A glutamate on a helix of this bacterial O-methyltransferase sits amid a mixed surface, with small helical side chains and an aspartate nearby and leucines on neighbouring strands. The binder was a nanobody, numbered sequentially along its chain, as was the target. All structures and binding effects described here were computed, not measured.

Target sequence: MDSLEASKAELEQFGTSIDLLFLDSERSEYPAWWNQIRRVLRPGGLLIVDNVISHQEEVAPFSALIDSEKGYTLSLVPVGKGELLAVKAQI

Starting nanobody: QVQLQESGGGLVQAGGSLRVSCAASGRTSRIGTMAWFRQAPGKEREFLAAMNRRGRTKYGDSVRGRFTISRDYAKNSVDLQLDGLRPEDTAVYYCAALLLPFLLVGEEFYEYWGQGTQVTVSS

The two are predicted to dock like this:
């Protein structure tokens, strides 16, 4: 399982090979990273966005972006500061 | 920031109907879920219904079949139709917003709240 805690520069270095991507960085920057996130995440791969309940204002643009994207299934772990899970569709 | 304003409360006789509306303003594109709660005097706030931006809905057990949440595109609002009203439905009705698209029933998840609208059901 290949996993990455990301910055934008690190995302640009990877091909399409990541099984698990954990975002625990500058939440306001995540929407700008979306094209790279989609590229690096393998079909069936898991995106985890940390602190989504505690920092709703900062993550809301990104959560809306993912929610509008075909091919991703969203769920929420509503414990603690909250984790948003997005599974990229297999194909 | 998001601001919520309820309207449509009032006095109604038992068995009657009422529609309450919630208008959202500000950064409304960030809203993932809109919900209705109520609080009767001396009671805890109770979840009634929620709708996410994809149109999926959830209802509290006590109001299932009697209350209907819907989006009113003409008013740009999320409404709650209250049918078959009983004196026990007397409460302040609150609109709430969650910036995630999940149908959560816990009031603690909702970041934005309106000031409430009073619904009074006479016998």
């Amino acid at each position: 399982m290949d996993s990455l805690e990301a910055s934008k520069a690190e995302l640009e270095q990877f091909g399409t090979s990541i099984d698990l991507l954990f975002l625990d960085s500058e939440r306001s920057e995540y929407p700008a990273w979306w094209n790279q996130i989609r590229r690096v995440l393998r079909p069936g791969g898991l995106l985890i966005v940390d602190n989504v309940i505690s920092h709703q204002e900062e993550v809301a643009p990104f959560s809306a972006l993912i929610d509008s994207e075909k091919g991703y299934t969203l769920s929420l772990v509503p414990v603690g500061k909250g984790e948003l899970l997005a599974v990229k569709a297999q194909i | 920031q998001v601001q919520l304003q309820e309207s449509g409360g009032g006095l109604v006789q038992a068995g009657g109907s009422l529609r309450v509306s919630c208008a959202a303003s500000g950064r409304t594109s960030r809203i993932g879920t809109m919900a209705w709660f109520r609080q009767a005097p001396g009671k805890e706030r109770e979840f009634l219904a929620a709708m996410n931006r994809r149109g999926r809905t959830k209802y509290g057990d006590s109001v299932r079949g009697r209350f209907t949440i819907s989006r009113d595109y003409a008013k740009n609002s999320v409404d709650l139709q209250l049918d078959g009203l009983r004196p026990e439905d007397t409460a302040v009705y609150y609109c709430a917003a969650l910036l995630l698209p999940f149908l959560l029933v816990g009031e603690e998840f909702y970041e934005y709240w309106g000031q409430g609208t009073q619904v009074t059901v006479s016998s």

At the start, the binder's CDR1 loop met that glutamate, target Glu57, while CDR2 reached target Ala64 and Asp67. CDR3 supplied most of the interface, stretching from the helix to the strands.

The first step was Ser29Phe in CDR1, where the serine had no lasting contact with the target. The variant seemed, by prediction, to bind less strongly than the starting design. It could not be placed reliably on the target, so contacts offered no explanation.

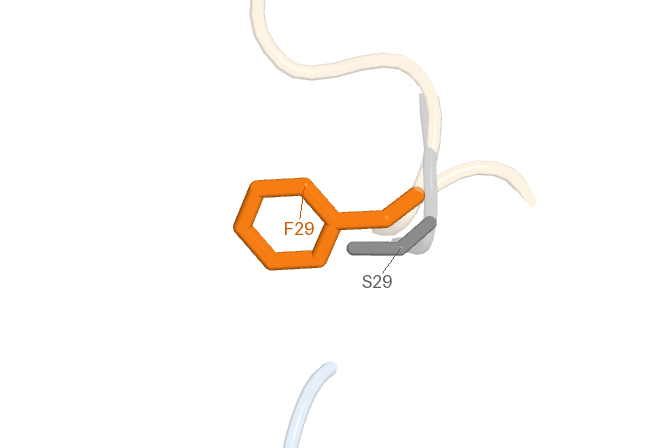
Ser29Phe, with the old side chain gray and the new one orange; target residues, blue in the close-ups, are too distant to appear here. The close-ups each come from a single predicted structure, whose polar contacts are dashed; the text counts only contacts that most of the models share.

Next came Arg30Thr + Leu100Gln. In CDR1, Arg30 had a salt bridge and a backbone hydrogen bond with target Glu57 and lay against Ala60 and Pro61; in CDR3, Leu100 touched target Val52. The pair was predicted to favor binding and was carried forward. Thr30 kept the contacts with Ala60 and Pro61, while binder Arg27 took over the salt bridge. Gln100 still touched Val52 and added hydrogen bonds to its backbone and to target Ser63. An amide can satisfy polar groups that leucine cannot, a plausible source of the gain, though neither mutation was tested alone.

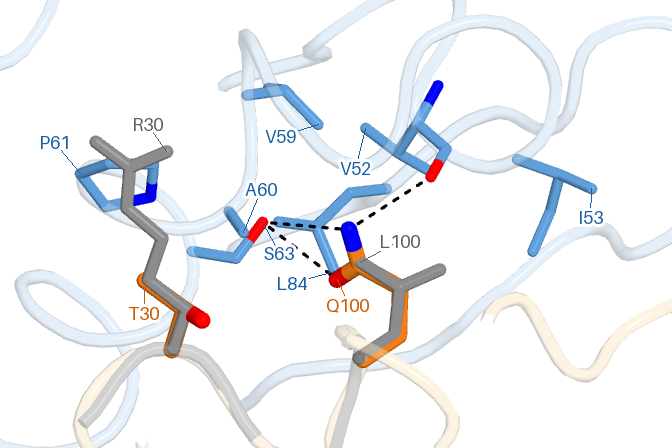
Arg30Thr + Leu100Gln among target Val52, Ala60, Pro61 and Ser63.

Arg27Lys + Arg54Tyr replaced two salt-bridging arginines: Arg27 paired with target Glu57, and Arg54, in CDR2, held both the side chain and backbone of target Asp67. Were the binder to take on both mutations, the predicted result would be a large loss of binding. No dependable complex emerged. Tyrosine lacks the charge and lysine has fewer hydrogen-bond donors, so either anchor may have suffered.

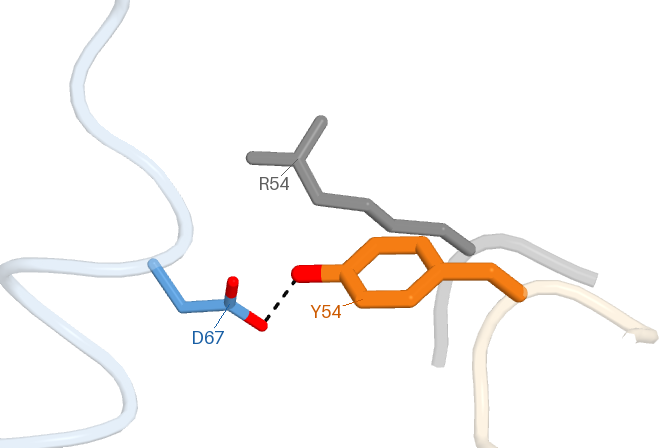
Arg54Tyr beside target Asp67.

In Arg53Pro + Phe109Tyr, the CDR2 arginine had touched target Ala64 and formed a salt bridge with Asp67. The CDR3 phenylalanine had rested on target Ile53 and Pro78, its backbone hydrogen-bonded to Gln56. The pair was predicted to be detrimental relative to the best design so far. Tyr109 preserved those contacts whereas Pro53 made no steady ones, suggesting that the missing arginine was responsible.

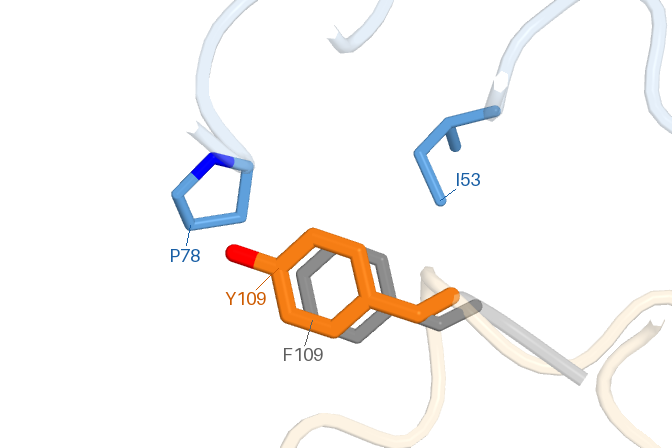
Phe109Tyr with target Ile53 and Pro78.

Ser29Pro + Leu99Ala altered a serine that now grazed target Ala64 and a CDR3 leucine that covered target Gln56, Glu57 and Ala60, with a backbone hydrogen bond to Gln56. Checked in silico, this looked like a major downgrade. The binding position became uncertain. Alanine may have left a gap against the helix, or proline may have distorted CDR1.

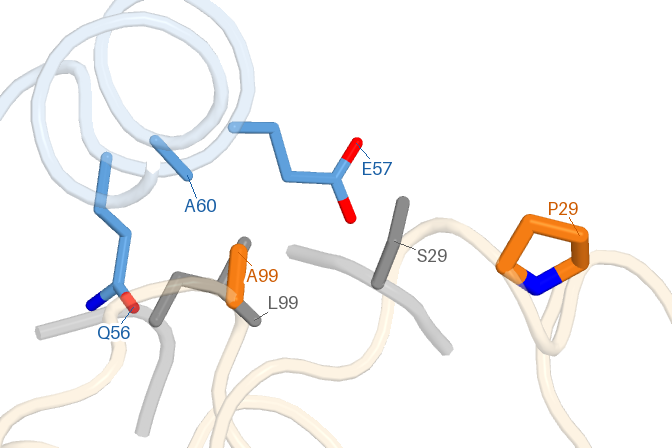
Ser29Pro + Leu99Ala near target Gln56, Glu57 and Ala60.

Pro101His changed a CDR3 proline that leaned on target Asp67. The variant was predicted to bind much worse, and no trustworthy arrangement was found. Proline restricts the backbone, so it may have held the loop in shape; the larger histidine may also have fitted poorly.

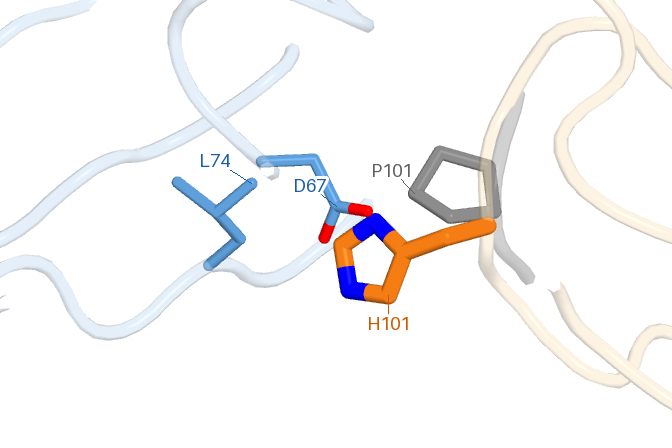
Pro101His near target Asp67 and Leu74.

Tyr112Phe removed the hydroxyl from a CDR3 tyrosine that both hydrogen-bonded to target Glu57 and lay against it. It appeared from the model that this variant would bind less strongly than the best design so far. Phe112 only brushed Glu57, and binder Arg27 lost its salt bridge. The backbone of binder Gln1 gained a hydrogen bond to Glu57, while binder Glu111 settled against target Gln56, close to the like charge of Glu57. The hydroxyl probably helped organize this polar cluster.

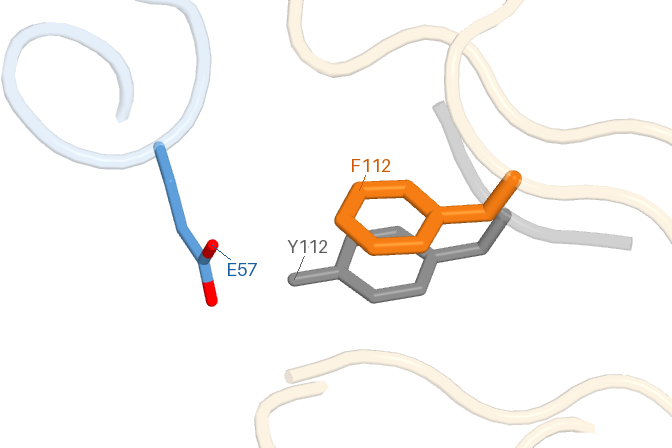
Tyr112Phe beside target Glu57.

Arg53Gln substituted a neutral amide for the arginine touching target Ala64 and Asp67. This mutation was predicted to disfavor binding. Gln53 found no stable partner, and binder Thr30 lost touch with target Pro61. Both glutamine and proline had now given up these contacts, implying that the position needed arginine's reach and charge.

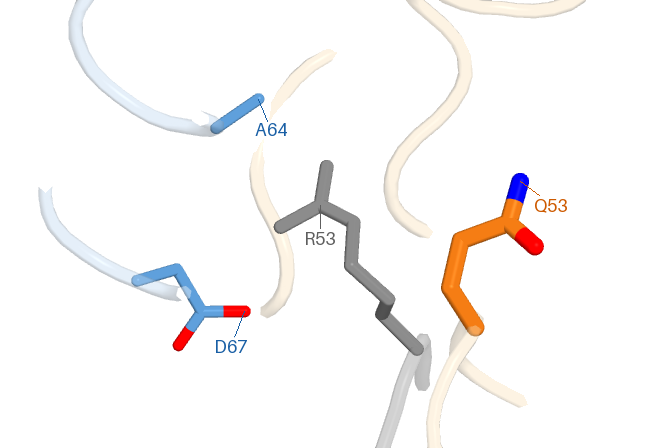
Arg53Gln near target Ala64 and Asp67.

Phe102Tyr + Glu111Asn changed two CDR3 residues. Phe102 sat on the target's strands at Leu74, Ser75, Leu76 and Leu84, and Glu111 skimmed target Gln56. Adopting both would, by prediction, cost a great deal of binding. The complex could not be modelled with confidence. Burying a hydroxyl among leucines could be costly, although Asn111 might have contributed.

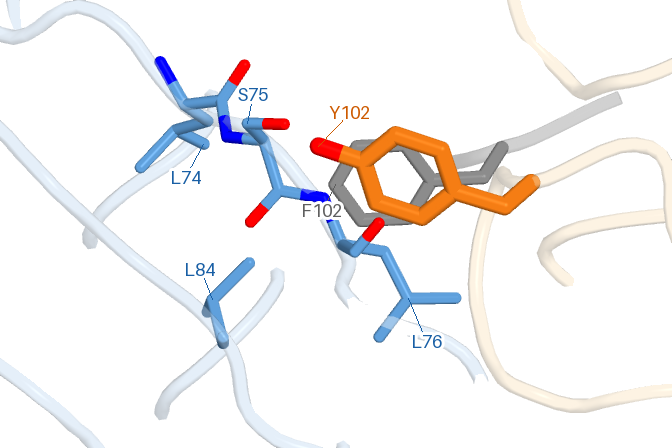
Phe102Tyr over target Leu74, Ser75, Leu76 and Leu84.

Leu99Gln + Leu104Phe replaced the leucine spanning target Gln56, Glu57 and Ala60, and another CDR3 leucine resting on target Leu76. The pair was computed to be highly detrimental, and the binder had no well-defined placement. Position 99 may need nonpolar bulk, which neither glutamine nor alanine supplies, but both were tested alongside another mutation, and Phe104 could have been too large.

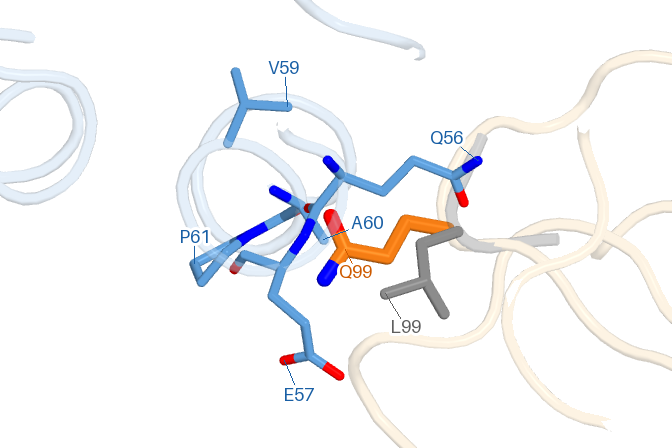
Leu99Gln, laid onto the earlier design's pose, near target Gln56, Glu57 and Ala60.

Arg54Lys + Leu98Tyr altered the arginine holding target Asp67 and a CDR3 leucine in faint contact with target Ile53 and Gln56. In silico, it looked like a severe downgrade, again without a reliable complex. Lysine kept the charge but may not have reproduced arginine's hold on both side chain and backbone. Alternatively, tyrosine may have crowded the base of CDR3.

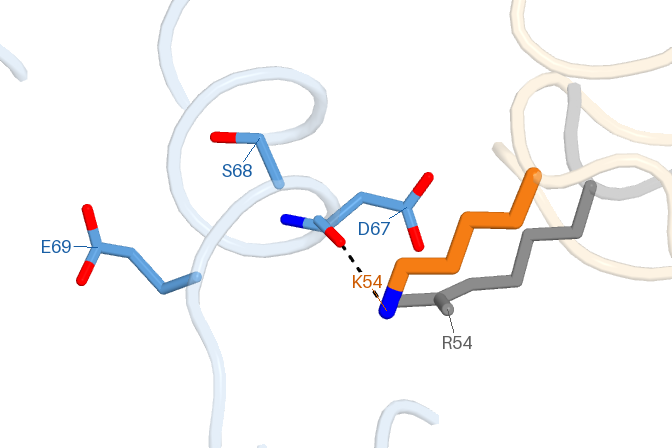
Arg54Lys near target Asp67, Ser68 and Glu69.

Leu98Met + Glu111Asp made conservative swaps at two residues with only glancing contacts, Leu98 to target Ile53 and Gln56, and Glu111 to Gln56. The variant was predicted to bind far worse and had no convincing placement. Such light contacts did not explain so large a loss; an effect on loop shape was possible.

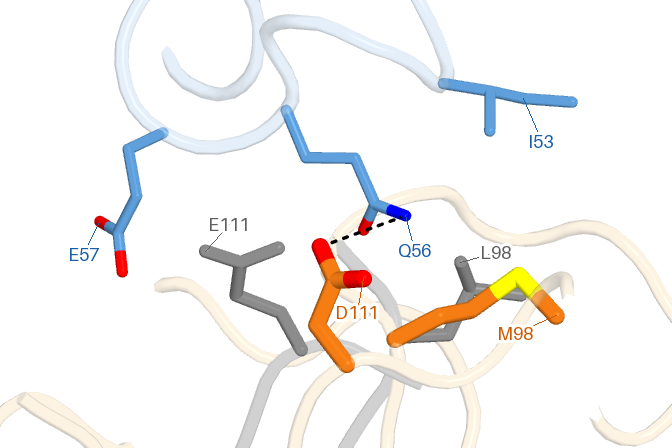
Leu98Met + Glu111Asp near target Ile53, Gln56 and Glu57.

Pro101Asn + Phe109Tyr revisited the proline against target Asp67 and the phenylalanine on target Ile53 and Pro78. The variant seemed, in the model, to bind less strongly than the best design so far. Asn101 kept contact with Asp67 and added a hydrogen bond to it, while Tyr109 retained Pro78 and the backbone bond to target Gln56 but lost Ile53. As with histidine, giving up proline's rigidity may have mattered, and an extra hydrogen bond did not guarantee a gain.

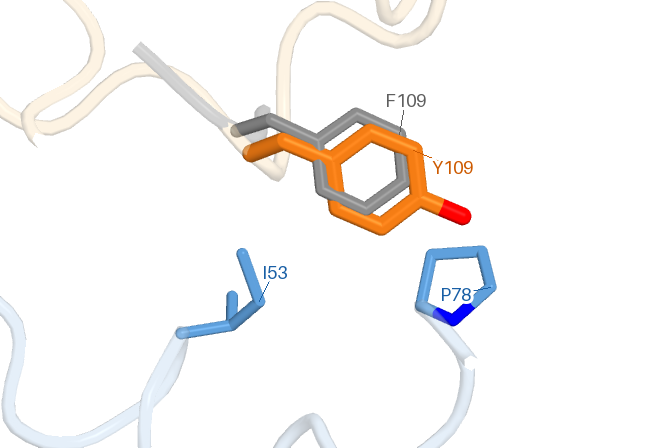
Phe109Tyr beside target Ile53 and Pro78.

Arg27His + Tyr112Asp replaced two partners of target Glu57, one salt-bridged and the other hydrogen-bonded. Together they were predicted to disfavor binding strongly. His27 made no persistent contact, and Asp112 put a negative charge beside Glu57, while binder Glu111 moved against target Gln56. Trading attraction for repulsion was the likely cause.

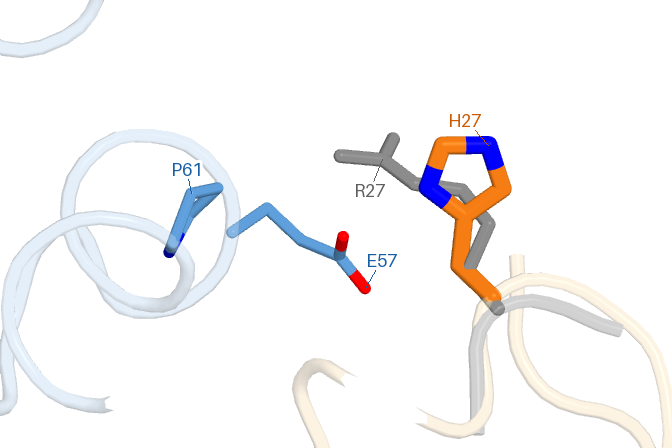
Arg27His near target Glu57 and Pro61.

Ser29Phe was then tried in the design carrying Thr30 and Gln100, where the serine just grazed target Ala64. Were the binder to take it on here, the expected result would be improved binding, and it was carried forward. Phe29 lay against target Pro61, whose ring offers a good surface for an aromatic side chain. The same mutation had scored poorly in the starting design, so Thr30, Gln100 or both had presumably changed how the loop met the helix.

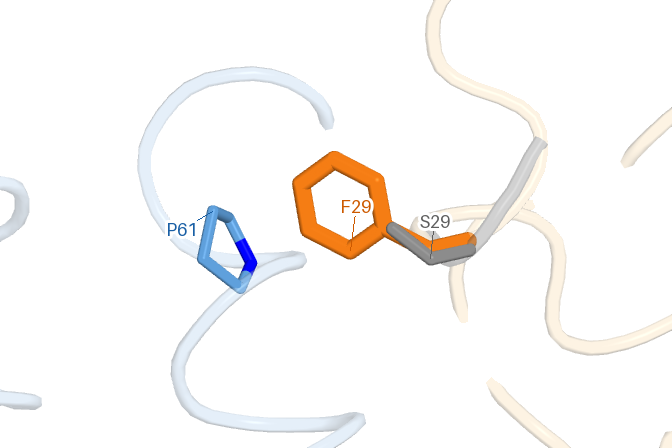
Ser29Phe with target Pro61.

Glu111Tyr changed a glutamate that by now rested on target Gln56. It was predicted to be neutral relative to the best design so far and was not kept. Tyr111 touched both Gln56 and target Glu57 without evident benefit, suggesting that the position did not need its charge.

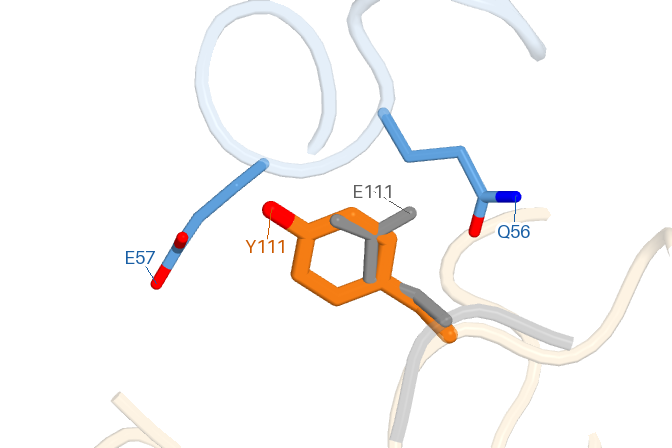
Glu111Tyr near target Gln56 and Glu57.

Phe109Tyr + Glu111Tyr combined that swap beside target Gln56 with a hydroxyl on the ring contacting target Ile53 and Pro78. Checked in silico, it looked like a wash and was set aside. Tyr109 kept the phenylalanine's contacts, and Tyr111 again reached target Glu57. The hydroxyl at 109 thus seemed tolerated, which pointed to Pro53 and Asn101 as the likelier causes of the earlier losses.

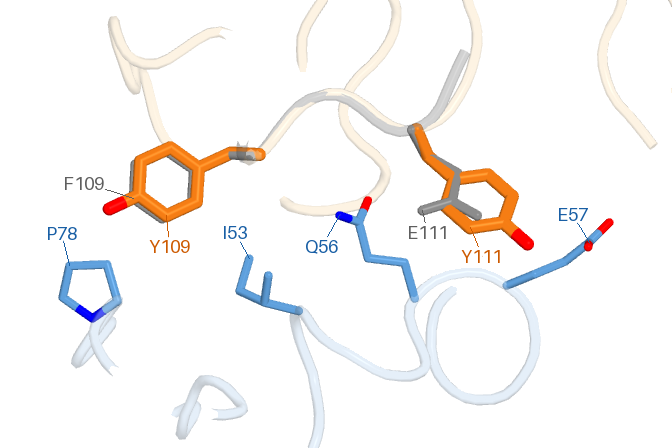
Phe109Tyr + Glu111Tyr among target Ile53, Gln56, Glu57 and Pro78.

Phe102Ile + Glu111Leu replaced the ring on target Leu74, Ser75, Leu76 and Leu84 and the glutamate on target Gln56. The variant was predicted to bind better and was kept. Ile102 held all but Leu84, and Leu111 stayed on Gln56. Binder Gln100 gained target Leu76, binder Leu104 shifted from Leu76 to Pro78, and binder Tyr112 gained packing against target Glu57, while binder Thr30 lost target Pro61. A smaller nonpolar residue may have let CDR3 settle more snugly, but neither mutation could be credited alone.

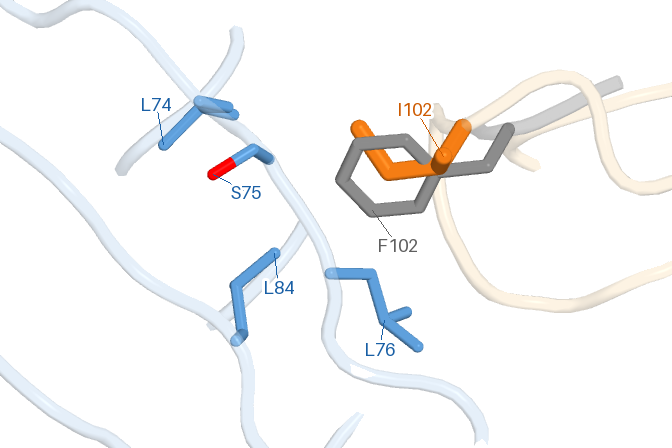
Phe102Ile over target Leu74, Ser75, Leu76 and Leu84.

The best design overall carried Ser29Phe + Arg30Thr + Leu100Gln + Phe102Ile + Glu111Leu. It had a confidently modelled interface and was predicted to bind far better than the start.

Final nanobody: QVQLQESGGGLVQAGGSLRVSCAASGRTFTIGTMAWFRQAPGKEREFLAAMNRRGRTKYGDSVRGRFTISRDYAKNSVDLQLDGLRPEDTAVYYCAALLQPILLVGEEFYLYWGQGTQVTVSS

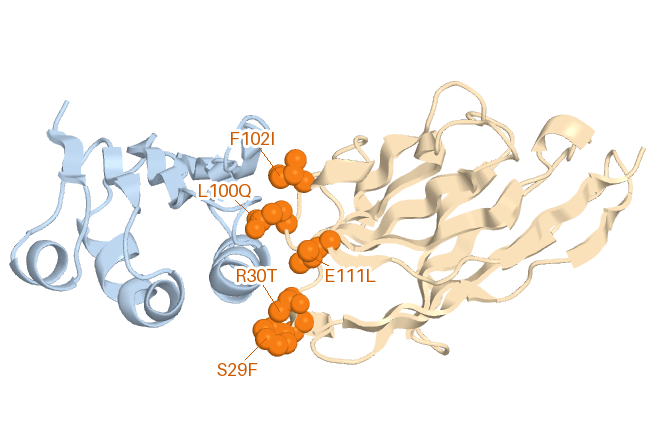
The final complex, with the target pale blue, the binder pale orange and the mutated side chains as orange spheres.

The predictions favored a binder that met both target acids: Arg27 and the hydroxyl of Tyr112 for Glu57, and Arg53 and Arg54 for Asp67, with Pro101 alongside. They favored Gln100 for hydrogen bonds to the target's Val52 backbone and Ser63, introduced together with Thr30, and in that setting Phe29 against target Pro61. Nonpolar side chains suited the rest: Leu99 on the helix, Ile102 on the strand leucines, Leu104 on target Pro78, Phe109 on target Ile53 and Pro78, and Leu111 on target Gln56.

The predictions argued against removing the tyrosine hydroxyl at 112 or replacing Arg53 or Pro101. With less certainty, because the mutations came in pairs, they also disfavored replacing Arg27, Arg54, Leu98 or Leu99, adding a hydroxyl at 102, and placing an acid at 112 beside target Glu57.